Nanobody design against a Thalassospira immunity protein 63 domain

The target is an immunity protein 63 domain-containing protein from Thalassospira, and the sequence used may be a single domain of it. The site spans helices, a short stretch of strand and several loops.

Target sequence: MIPEYENILSSIKPPLADVGFCLIDNSDFLAEFETTDGWKIKFEGERYYRPLIEISITPPEEDDGYSVRILMECFWEVKGGKSTPPTAVNQANFINERLRGWISKKENYEIYYKKKNEVIGG

Starting nanobody (VHH) sequence: EVQLVESGGGLVQPGGSLRLSCAASGFTIVFYLMSWVRQAPGKGLEWIGRIFYDGIAYYNPSLKSLVTISRDNSKNTLYLQMNSLRAEDTATYYCARLVDIHGRLGYWGQGTTVTVSS

Computed backbone of the complex, before any changes:
């Protein structure tokens, strides 16, 4: 990634590595991670409005990614309490903590699809 | 349901200051990119600035010295501080939620009117 996003990318590598994500591609505005069991992460930096980033996660054998920021919002709506800002590090920590639990459970995505439709229909 | 409600507008003298508020409901503000825009009478929309997830704001260069965007996540509220106001700052001010990182505006409030007159 370009130097501006490389610092952010370096900050997310440790928590992602703890759950088996290896960096498999790194271009100017895109970095991709994958686990051996087929989870994928896409880290995208915005070209014109720095330091905007998007992190998406794709479960094994699925084609479409899920916005980690929106997954975090859905998690906190269900759990309640005080949410954390979706900084890149906080999104990586969310993946680290929830990959094998909440993120892996298909039933937790109902709220995500509702929010996705609000963003598109909006 | 998503709602954005602006408040704090009114009549202010030239050189004065004003803080606008935007109360958000139906979503958690910290997870979204938020923006302020304005529309002067008979004019098009003018972008003021936006605030990112980490709380850093970016501004229209022509307005940068006059405005400050901030956020209170515990109150789910966005703020616009305006200083050194002039008659040309008379407008309806809107807060907006962006669709994505590519900058498209999705939801708008009803607006709050600021009138700057001597």
């Amino acid at each position: 990634m370009i130097p501006e996003y490389e610092n952010i990318l370096s900050s997310i590598k440790p928590p992602l590595a703890d759950v088996g994500f290896c960096l498999i591609d790194n271009s100017d505005f895109l970095a991709e991670f994958e686990t051996t069991d087929g989870w994928k992460i896409k880290f995208e930096g915005e070209r014109y409005y720095r330091p905007l980033i998007e992190i998406s996660i794709t479960p094994p054998e699925e084609d479409d990614g899920y916005s980690v920021r929106i997954l975090m919002e859905c998690f906190w709506e269900v759990k309640g309490g005080k949410s954390t800002p979706p900084t890149a590090v906080n999104q990586a920590n969310f993946i680290n903590e929830r990959l094998r639990g909440w993120i892996s459970k298909k039933e937790n995505y109902e709220i995500y699809y509702k929010k996705k439709n609000e963003v598109i229909g909006g | 349901e998503v709602q954005l409600v602006e408040s704090g507008g009114g009549l202010v003298q030239p050189g004065g200051s004003l803080r606008l508020s935007c109360a958000a409901s139906g979503f958690t503000i910290v997870f979204y990119l938020m923006s302020w825009v304005r529309q002067a009478p008979g004019k098009g929309l003018e972008w003021i600035g936006r605030i990112f997830y980490d709380g850093i704001a970016y501004y229209n260069p022509s307005l940068k010295s006059l405005v400050t965007i901030s956020r209170d996540n515990s109150k789910n509220t966005l703020y616009l501080q305006m200083n050194s106001l002039r008659a040309e700052d008379t407008a309806t001010y809107y807060c907006a939620r962006l669709v994505d990182i590519h900058g498209r505006l999705g939801y708008w409030g009803q607006g709050t009117t600021v009138t700057v007159s001597s």

All structures and binding effects described here come from computation, not measurement. Each mutant carries one or more swaps in the nanobody and is made from the working design, meaning the best so far. CDR1, CDR2 and CDR3 are the nanobody's binding loops.

Judged against the starting design, Asp54 to Arg in CDR2 weakens predicted binding. The swap reverses a charge, but neither version can be placed reliably on the target, so no contacts explain the decline. Asp54 stays.

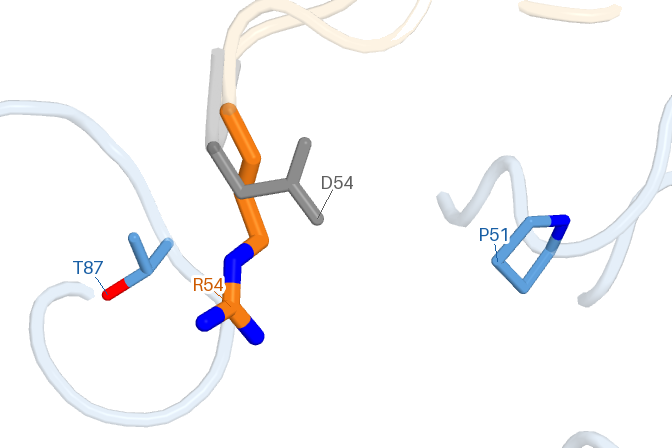
Asp54 to Arg near target Pro51 and Thr87, with the old side chain gray, the new one orange and target residues blue. In every panel, a dashed line is a polar contact in that particular model; the text follows the consensus of the predictions, so the two can differ.

Arg97 to Ile in CDR3 is predicted to be highly favorable for binding. The nanobody now takes a well-defined position, with Ile97 against target Val119. A compact nonpolar side chain probably suits that valine better than a long, charged one. This mutant becomes the working design.

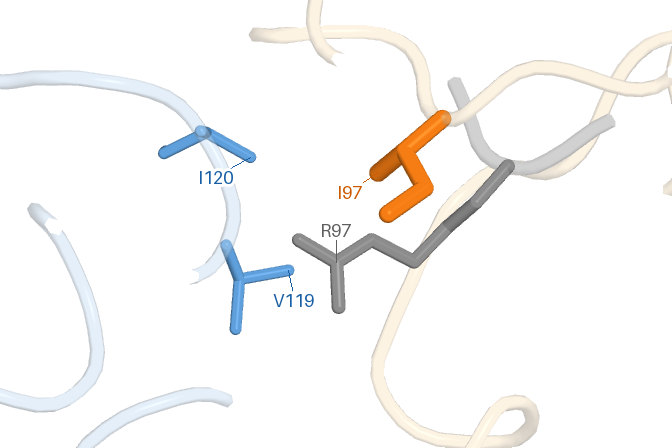
Arg97 to Ile beside target Val119 and Ile120.

For Phe31 to Ser with Tyr53 to Gln, predicted affinity falls far below that of the working design. Phe31 in CDR1 had rested against target Met72, Glu73, Ser83 and Pro86, and Tyr53 in CDR2 against target Arg69 and Pro86. The mutant has no dependable placement and is dropped. Smaller polar groups probably cannot replace the rings around that proline, though the two effects are not separated.

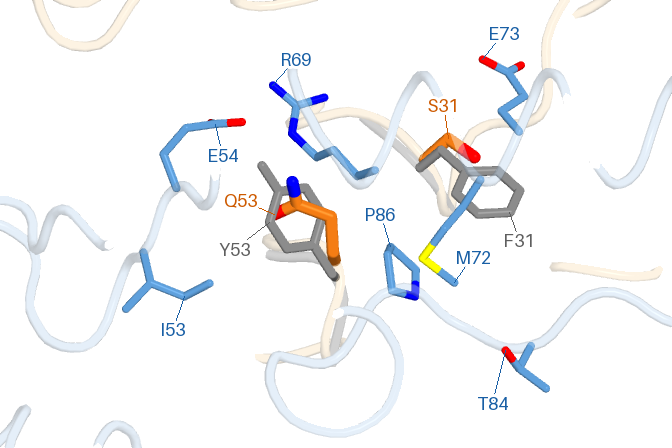
Phe31 to Ser and Tyr53 to Gln, overlaid on the earlier design's pose, with target Arg69, Met72, Glu73 and Pro86.

Compared with the working design, Gly26 to Asp with Ile101 to His diminishes predicted binding. Position 26 keeps its backbone hydrogen bond to target Lys115. Ile101 had touched target Glu44, Glu46, Leu52, Ile53 and Glu54, of which histidine retains only Glu46 and Leu52. Binder His102 also loses its hydrogen bond to target Glu44, and binder Trp47 leaves target Tyr49. A looser CDR3 fit may be responsible, and neither swap is kept.

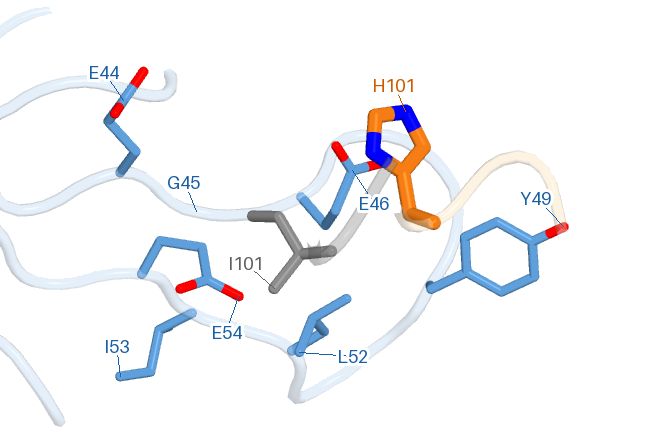
Ile101 to His among target Glu44, Glu46, Leu52, Ile53 and Glu54.

Phe27 to Tyr with Phe52 to Arg is computed to be highly unfavorable for binding. The phenylalanines had met target Val119 and Leu52, respectively, and the mutant finds no clear binding position. Both swaps bring polarity to a nonpolar contact, so either could be the cause. Both are discarded.

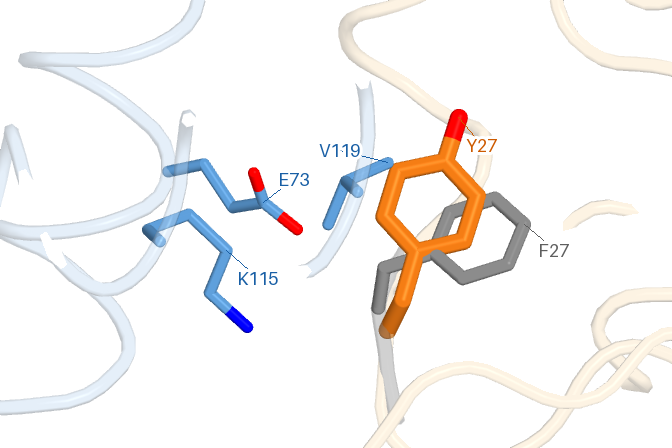
Phe27 to Tyr, overlaid on the earlier design's pose, with target Glu73, Lys115 and Val119.

With Phe27 to Gln and His102 to Arg, expected affinity declines steeply. In the working design, Phe27 lies against target Val119 and His102 hydrogen-bonds to target Glu44 and Glu46. Arginine might seem a natural partner for those acids, but the double mutant cannot be placed with confidence and is set aside.

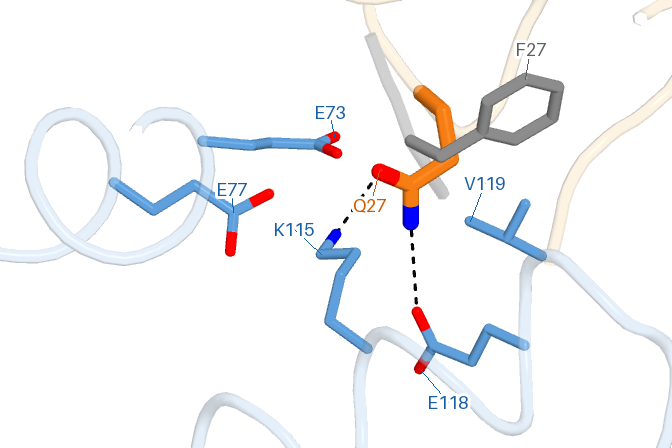
Phe27 to Gln near target Lys115, Glu118 and Val119.

Against the working design, Arg50 to Val with Ile97 to Arg greatly reduces predicted binding. Binder Arg50 had touched target Tyr49, and Ile97 target Val119. The placement becomes uncertain again, as it was with Arg97 at the start. That implicates the returning arginine without clearing Val50, and neither is kept.

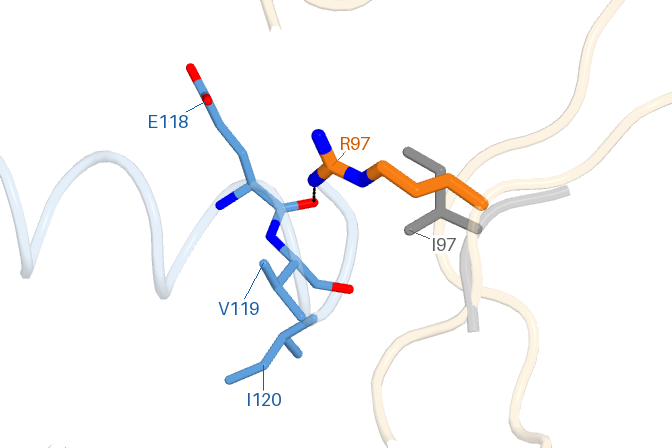
Ile97 to Arg beside target Glu118, Val119 and Ile120.

Val30 to Leu with Tyr32 to Asn is about neutral for predicted binding. Leucine meets target Pro85 and Pro86 as valine did. Asn32 keeps the hydrogen bond to target Glu73 but gives up the ring's packing with target Ile70, Glu73, Val119 and Ile120. New contacts elsewhere, including binder Phe31 with target Trp76, may compensate. The working design is unchanged.

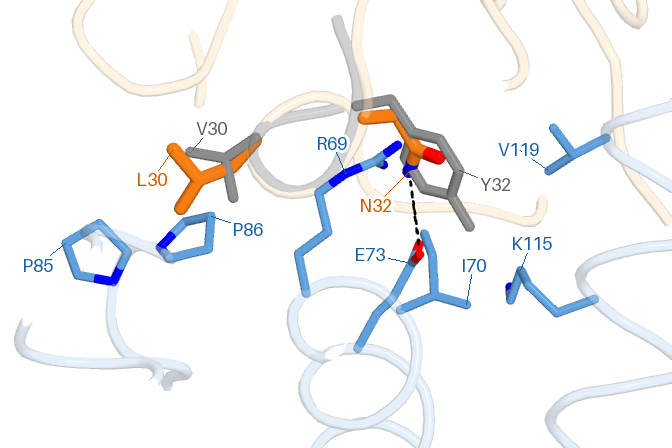
Tyr32 to Asn and Val30 to Leu with target Ile70, Glu73, Pro85, Pro86 and Val119.

For Val30 to Ile with Ile101 to Phe, predicted affinity shows no real departure from the working design. Ile30 covers the same target prolines. Phe101 trades target Glu44 and Ile53 for target Tyr49. Binder Tyr53 gains a hydrogen bond to target Glu54, while His102 loses its bond to target Glu44. The changes seem to balance, and the swaps are not adopted.

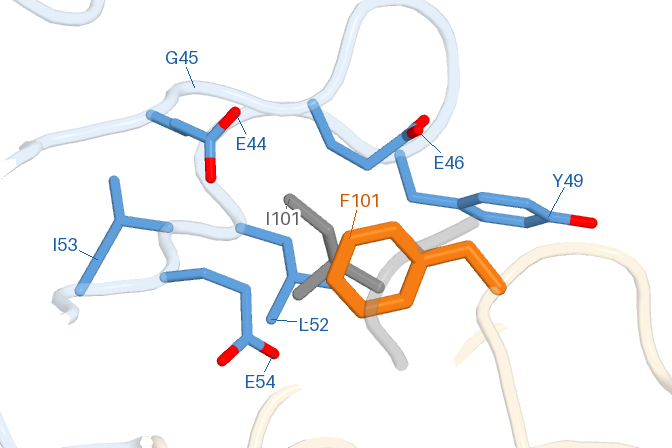
Ile101 to Phe among target Glu46, Tyr49, Leu52 and Glu54.

Judged against the working design, Tyr53 to Phe with Tyr58 to Met leaves predicted binding about the same. Phe53 still lies against target Arg69 and Pro86, suggesting that the hydroxyl adds little. Position 58 exchanges a hydrogen bond to the backbone of target Arg50 for contact with target Tyr49. Both tyrosines stay.

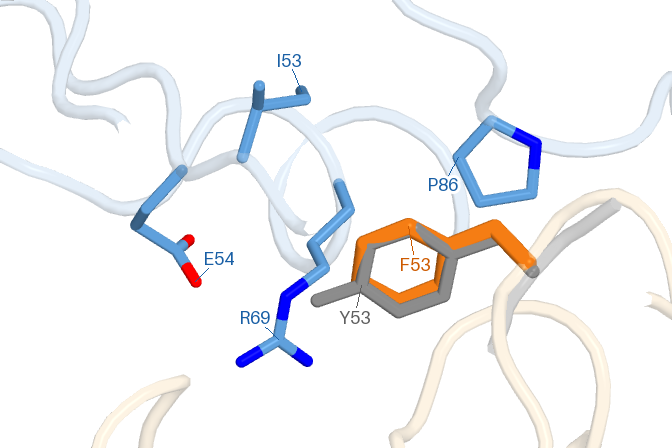
Tyr53 to Phe beside target Arg69 and Pro86.

Tyr53 to Trp with Tyr107 to Ser is predicted to be favorable for binding. The larger ring at 53 keeps target Pro86 and exchanges target Arg69 for Ile53 and Thr87. In CDR3, Tyr107 had only grazed target Val119. Ser107 sits against it, pairs with it backbone to backbone, and hydrogen-bonds to the main chain of target Glu118, Val119 and Gly121. Its small size probably allows the closer approach. Binder Val2 and Phe27 lose touch with target Val119, and neither swap can be credited alone. Both enter the working design.

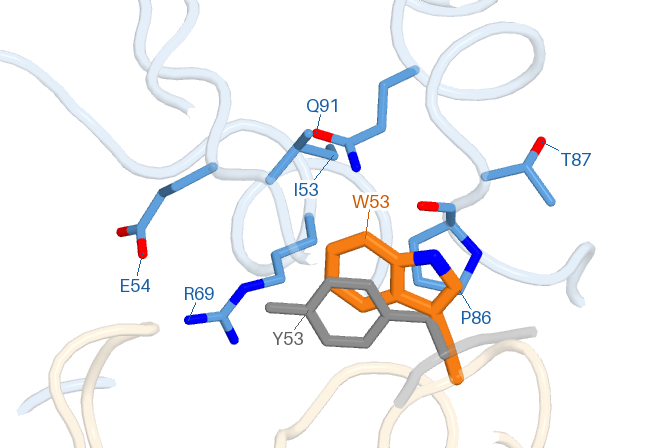
Tyr53 to Trp with target Ile53, Arg69, Pro86 and Thr87.

With Trp53 to Tyr and His102 to Arg, computed affinity declines. Tyrosine meets target Leu52, Arg69 and Pro86 but not target Ile53 or Thr87. Arg102 finds no lasting partner, whereas histidine had bonded to target Glu44, and Ser107 loses part of its hydrogen bonding. Any of these changes could contribute, and the mutant is dropped.

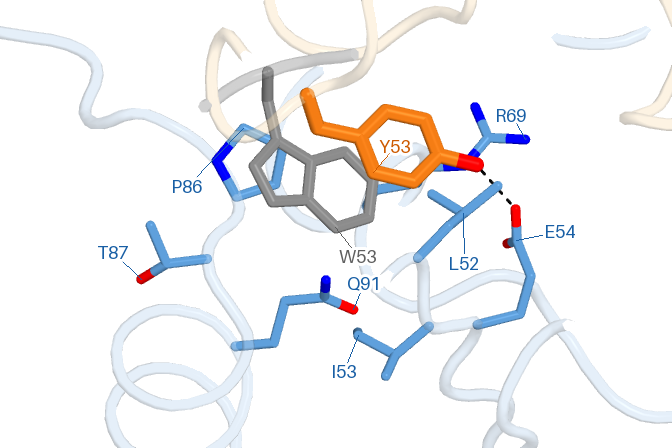
Trp53 to Tyr with target Leu52, Ile53, Arg69, Pro86 and Thr87.

Relative to the working design, Trp53 to Phe with Gly106 to Phe weakens predicted binding. Phe106 covers target Val119, Ile120 and Gly121, where glycine made little contact. However, binder Val99 leaves target Ile120 and Ser107 loses its bond to target Glu118, so the added bulk may displace its neighbors. Phe53 reaches only target Arg69 and Pro86. Neither swap is kept.

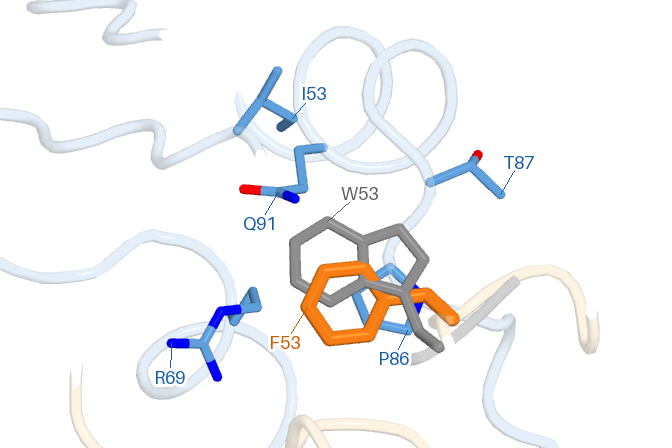
Trp53 to Phe with target Ile53, Arg69, Pro86 and Thr87.

Asp54 to Glu with Ile97 to Thr is favorable for modelled binding. Asp54 had no persistent contact, whereas the longer glutamate reaches target Thr87 and hydrogen-bonds to the backbone of target Ala88. Threonine, branched like isoleucine, stays against target Val119 and adds a hydrogen bond to its backbone. Either new bond could underlie the gain, and both swaps are carried forward.

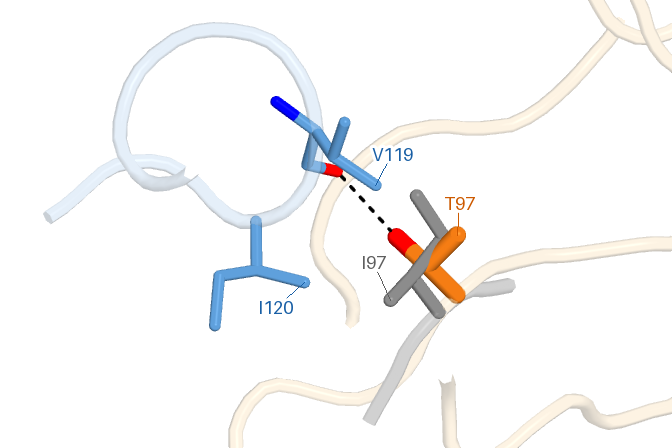
Ile97 to Thr beside target Val119 and Ile120.

For Tyr32 to Asp with Phe52 to Tyr, predicted affinity drops sharply. Tyr32 had bonded to target Glu73 while lying against target Ile70, Val119 and Ile120, and Phe52 had touched target Leu52. The mutant has no reliable placement and is rejected. Repulsion between Asp32 and target Glu73 is plausible, though the new hydroxyl at 52 may also matter.

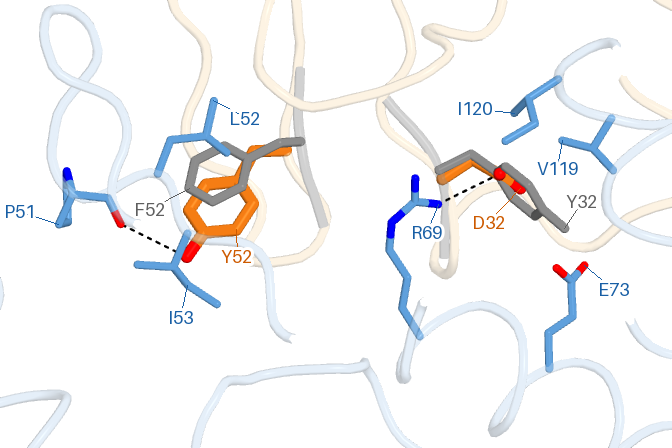
Tyr32 to Asp and Phe52 to Tyr with target Leu52, Glu73, Val119 and Ile120.

Compared with the working design, Ile101 to Ala with His102 to Arg makes essentially no difference to predicted binding. Alanine keeps target Glu46 but loses target Tyr49 and Leu52. Arginine gives up histidine's bond to target Glu46 and its contact with target Tyr49. The contacts do not explain why these losses are tolerated. The working design stands.

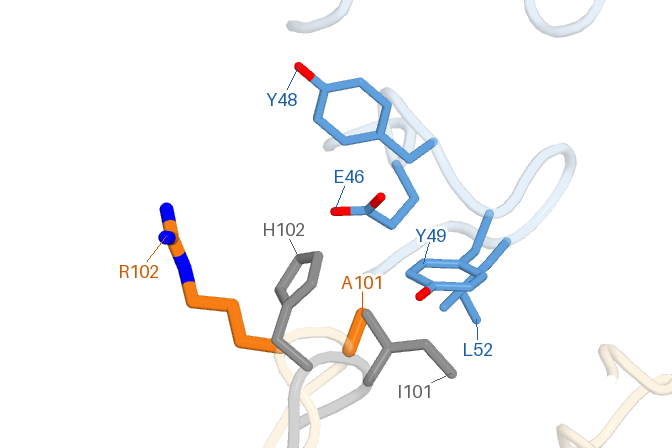
Ile101 to Ala and His102 to Arg near target Glu46, Tyr48, Tyr49 and Leu52.

Trp53 to Val with Tyr58 to Met is predicted to be unfavorable for binding. In the working design, Trp53 now spans target Leu52, Glu54, Arg69 and Pro86, of which valine reaches only the proline. Met58 touches target Tyr49 but lacks tyrosine's bonds to the backbone of target Tyr49 and Arg50. Since Met58 was tolerated in an earlier pair, the lost tryptophan is the likelier cause. Both swaps are discarded.

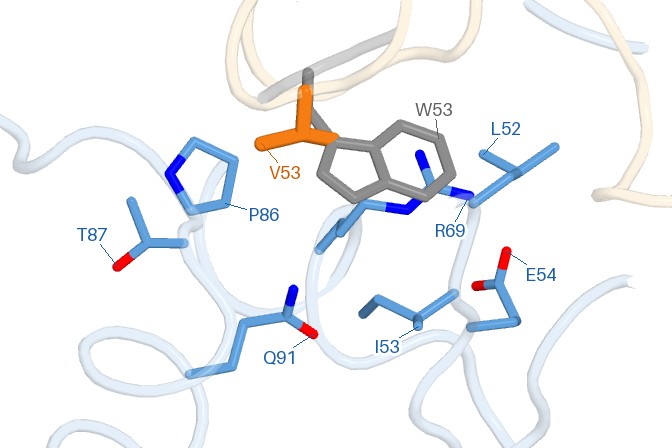
Trp53 to Val with target Leu52, Glu54, Arg69 and Pro86.

With Tyr32 to Met alone, expected affinity falls far below that of the working design. Methionine still touches target Ile70 and Val119, but loses target Ile120 and both the packing and the hydrogen bond with target Glu73. Asn32 kept that bond and was tolerated in an earlier pair, which suggests that the polar interaction matters more than nonpolar bulk. Tyr32 stays.

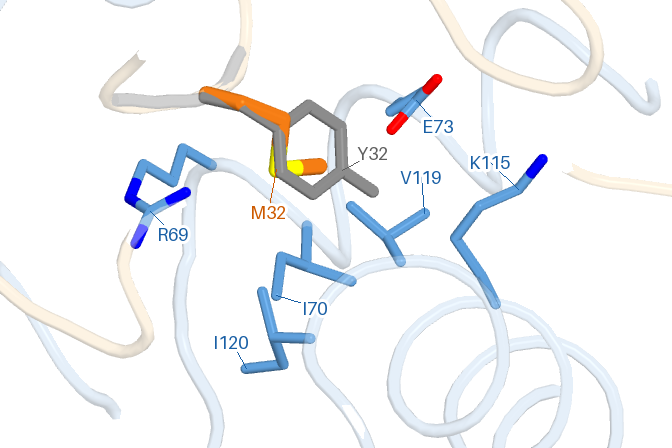
Tyr32 to Met among target Ile70, Glu73, Val119 and Ile120.

Judged against the working design, Phe27 to Gln with Ile101 to Tyr greatly diminishes predicted binding. Phe27 had met target Val119, and Ile101 target Glu46, Tyr49 and Leu52. No trustworthy complex emerges, and the mutant is dropped. Position 101 has accepted a ring before, so suspicion leans toward Gln27, although that swap is never tested alone.

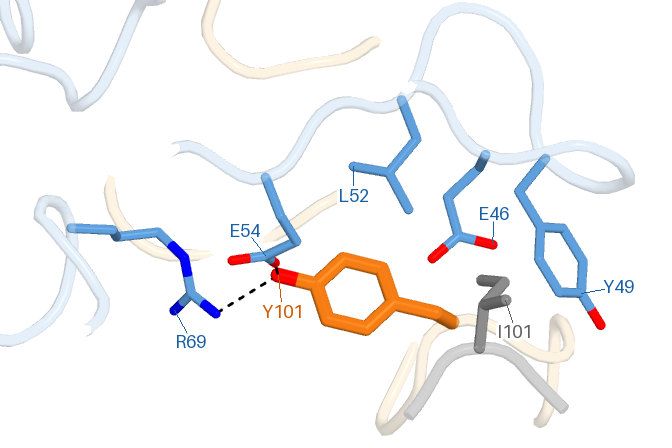
Ile101 to Tyr near target Glu46, Tyr49 and Leu52.

The best design overall carries Tyr53 to Trp, Asp54 to Glu, Arg97 to Thr and Tyr107 to Ser. It is predicted to bind far better than the starting nanobody, with a confidently modelled interface.

Final sequence: EVQLVESGGGLVQPGGSLRLSCAASGFTIVFYLMSWVRQAPGKGLEWIGRIFWEGIAYYNPSLKSLVTISRDNSKNTLYLQMNSLRAEDTATYYCATLVDIHGRLGSWGQGTTVTVSS

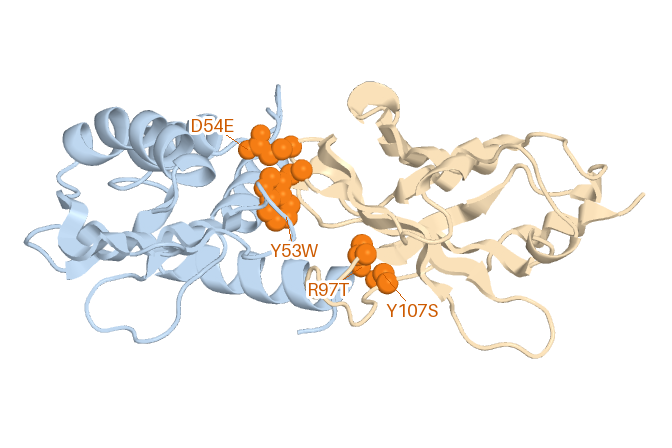
The whole final complex, with the target pale blue, the nanobody pale orange and side chains that differ from the start as orange spheres.

Around target Val119, the predictions favor compact side chains that can hydrogen-bond to the target's backbone, as binder Thr97 and Ser107 do. Isoleucine also serves at 97, while arginine is best avoided. Around target Arg69 and Pro86, they favor aromatic rings at binder positions 31 and 53, with tryptophan at 53 in the best combinations and a glutamate at 54 long enough to reach target Thr87 and Ala88. Target Glu73 appears to want an uncharged hydrogen-bond donor at binder position 32, where tyrosine also covers the nearby nonpolar residues.

The predictions also favor keeping binder Phe27 against target Val119 and Phe52 against target Leu52. Every mutant that makes either more polar fares far worse, although each carries a second swap. Binder positions 30, 58, 101 and 102 accept some changes, with no predicted gain. The main things to avoid are added polarity at the interface phenylalanines, loss of the ring at 53, and an acidic or purely nonpolar side chain at 32.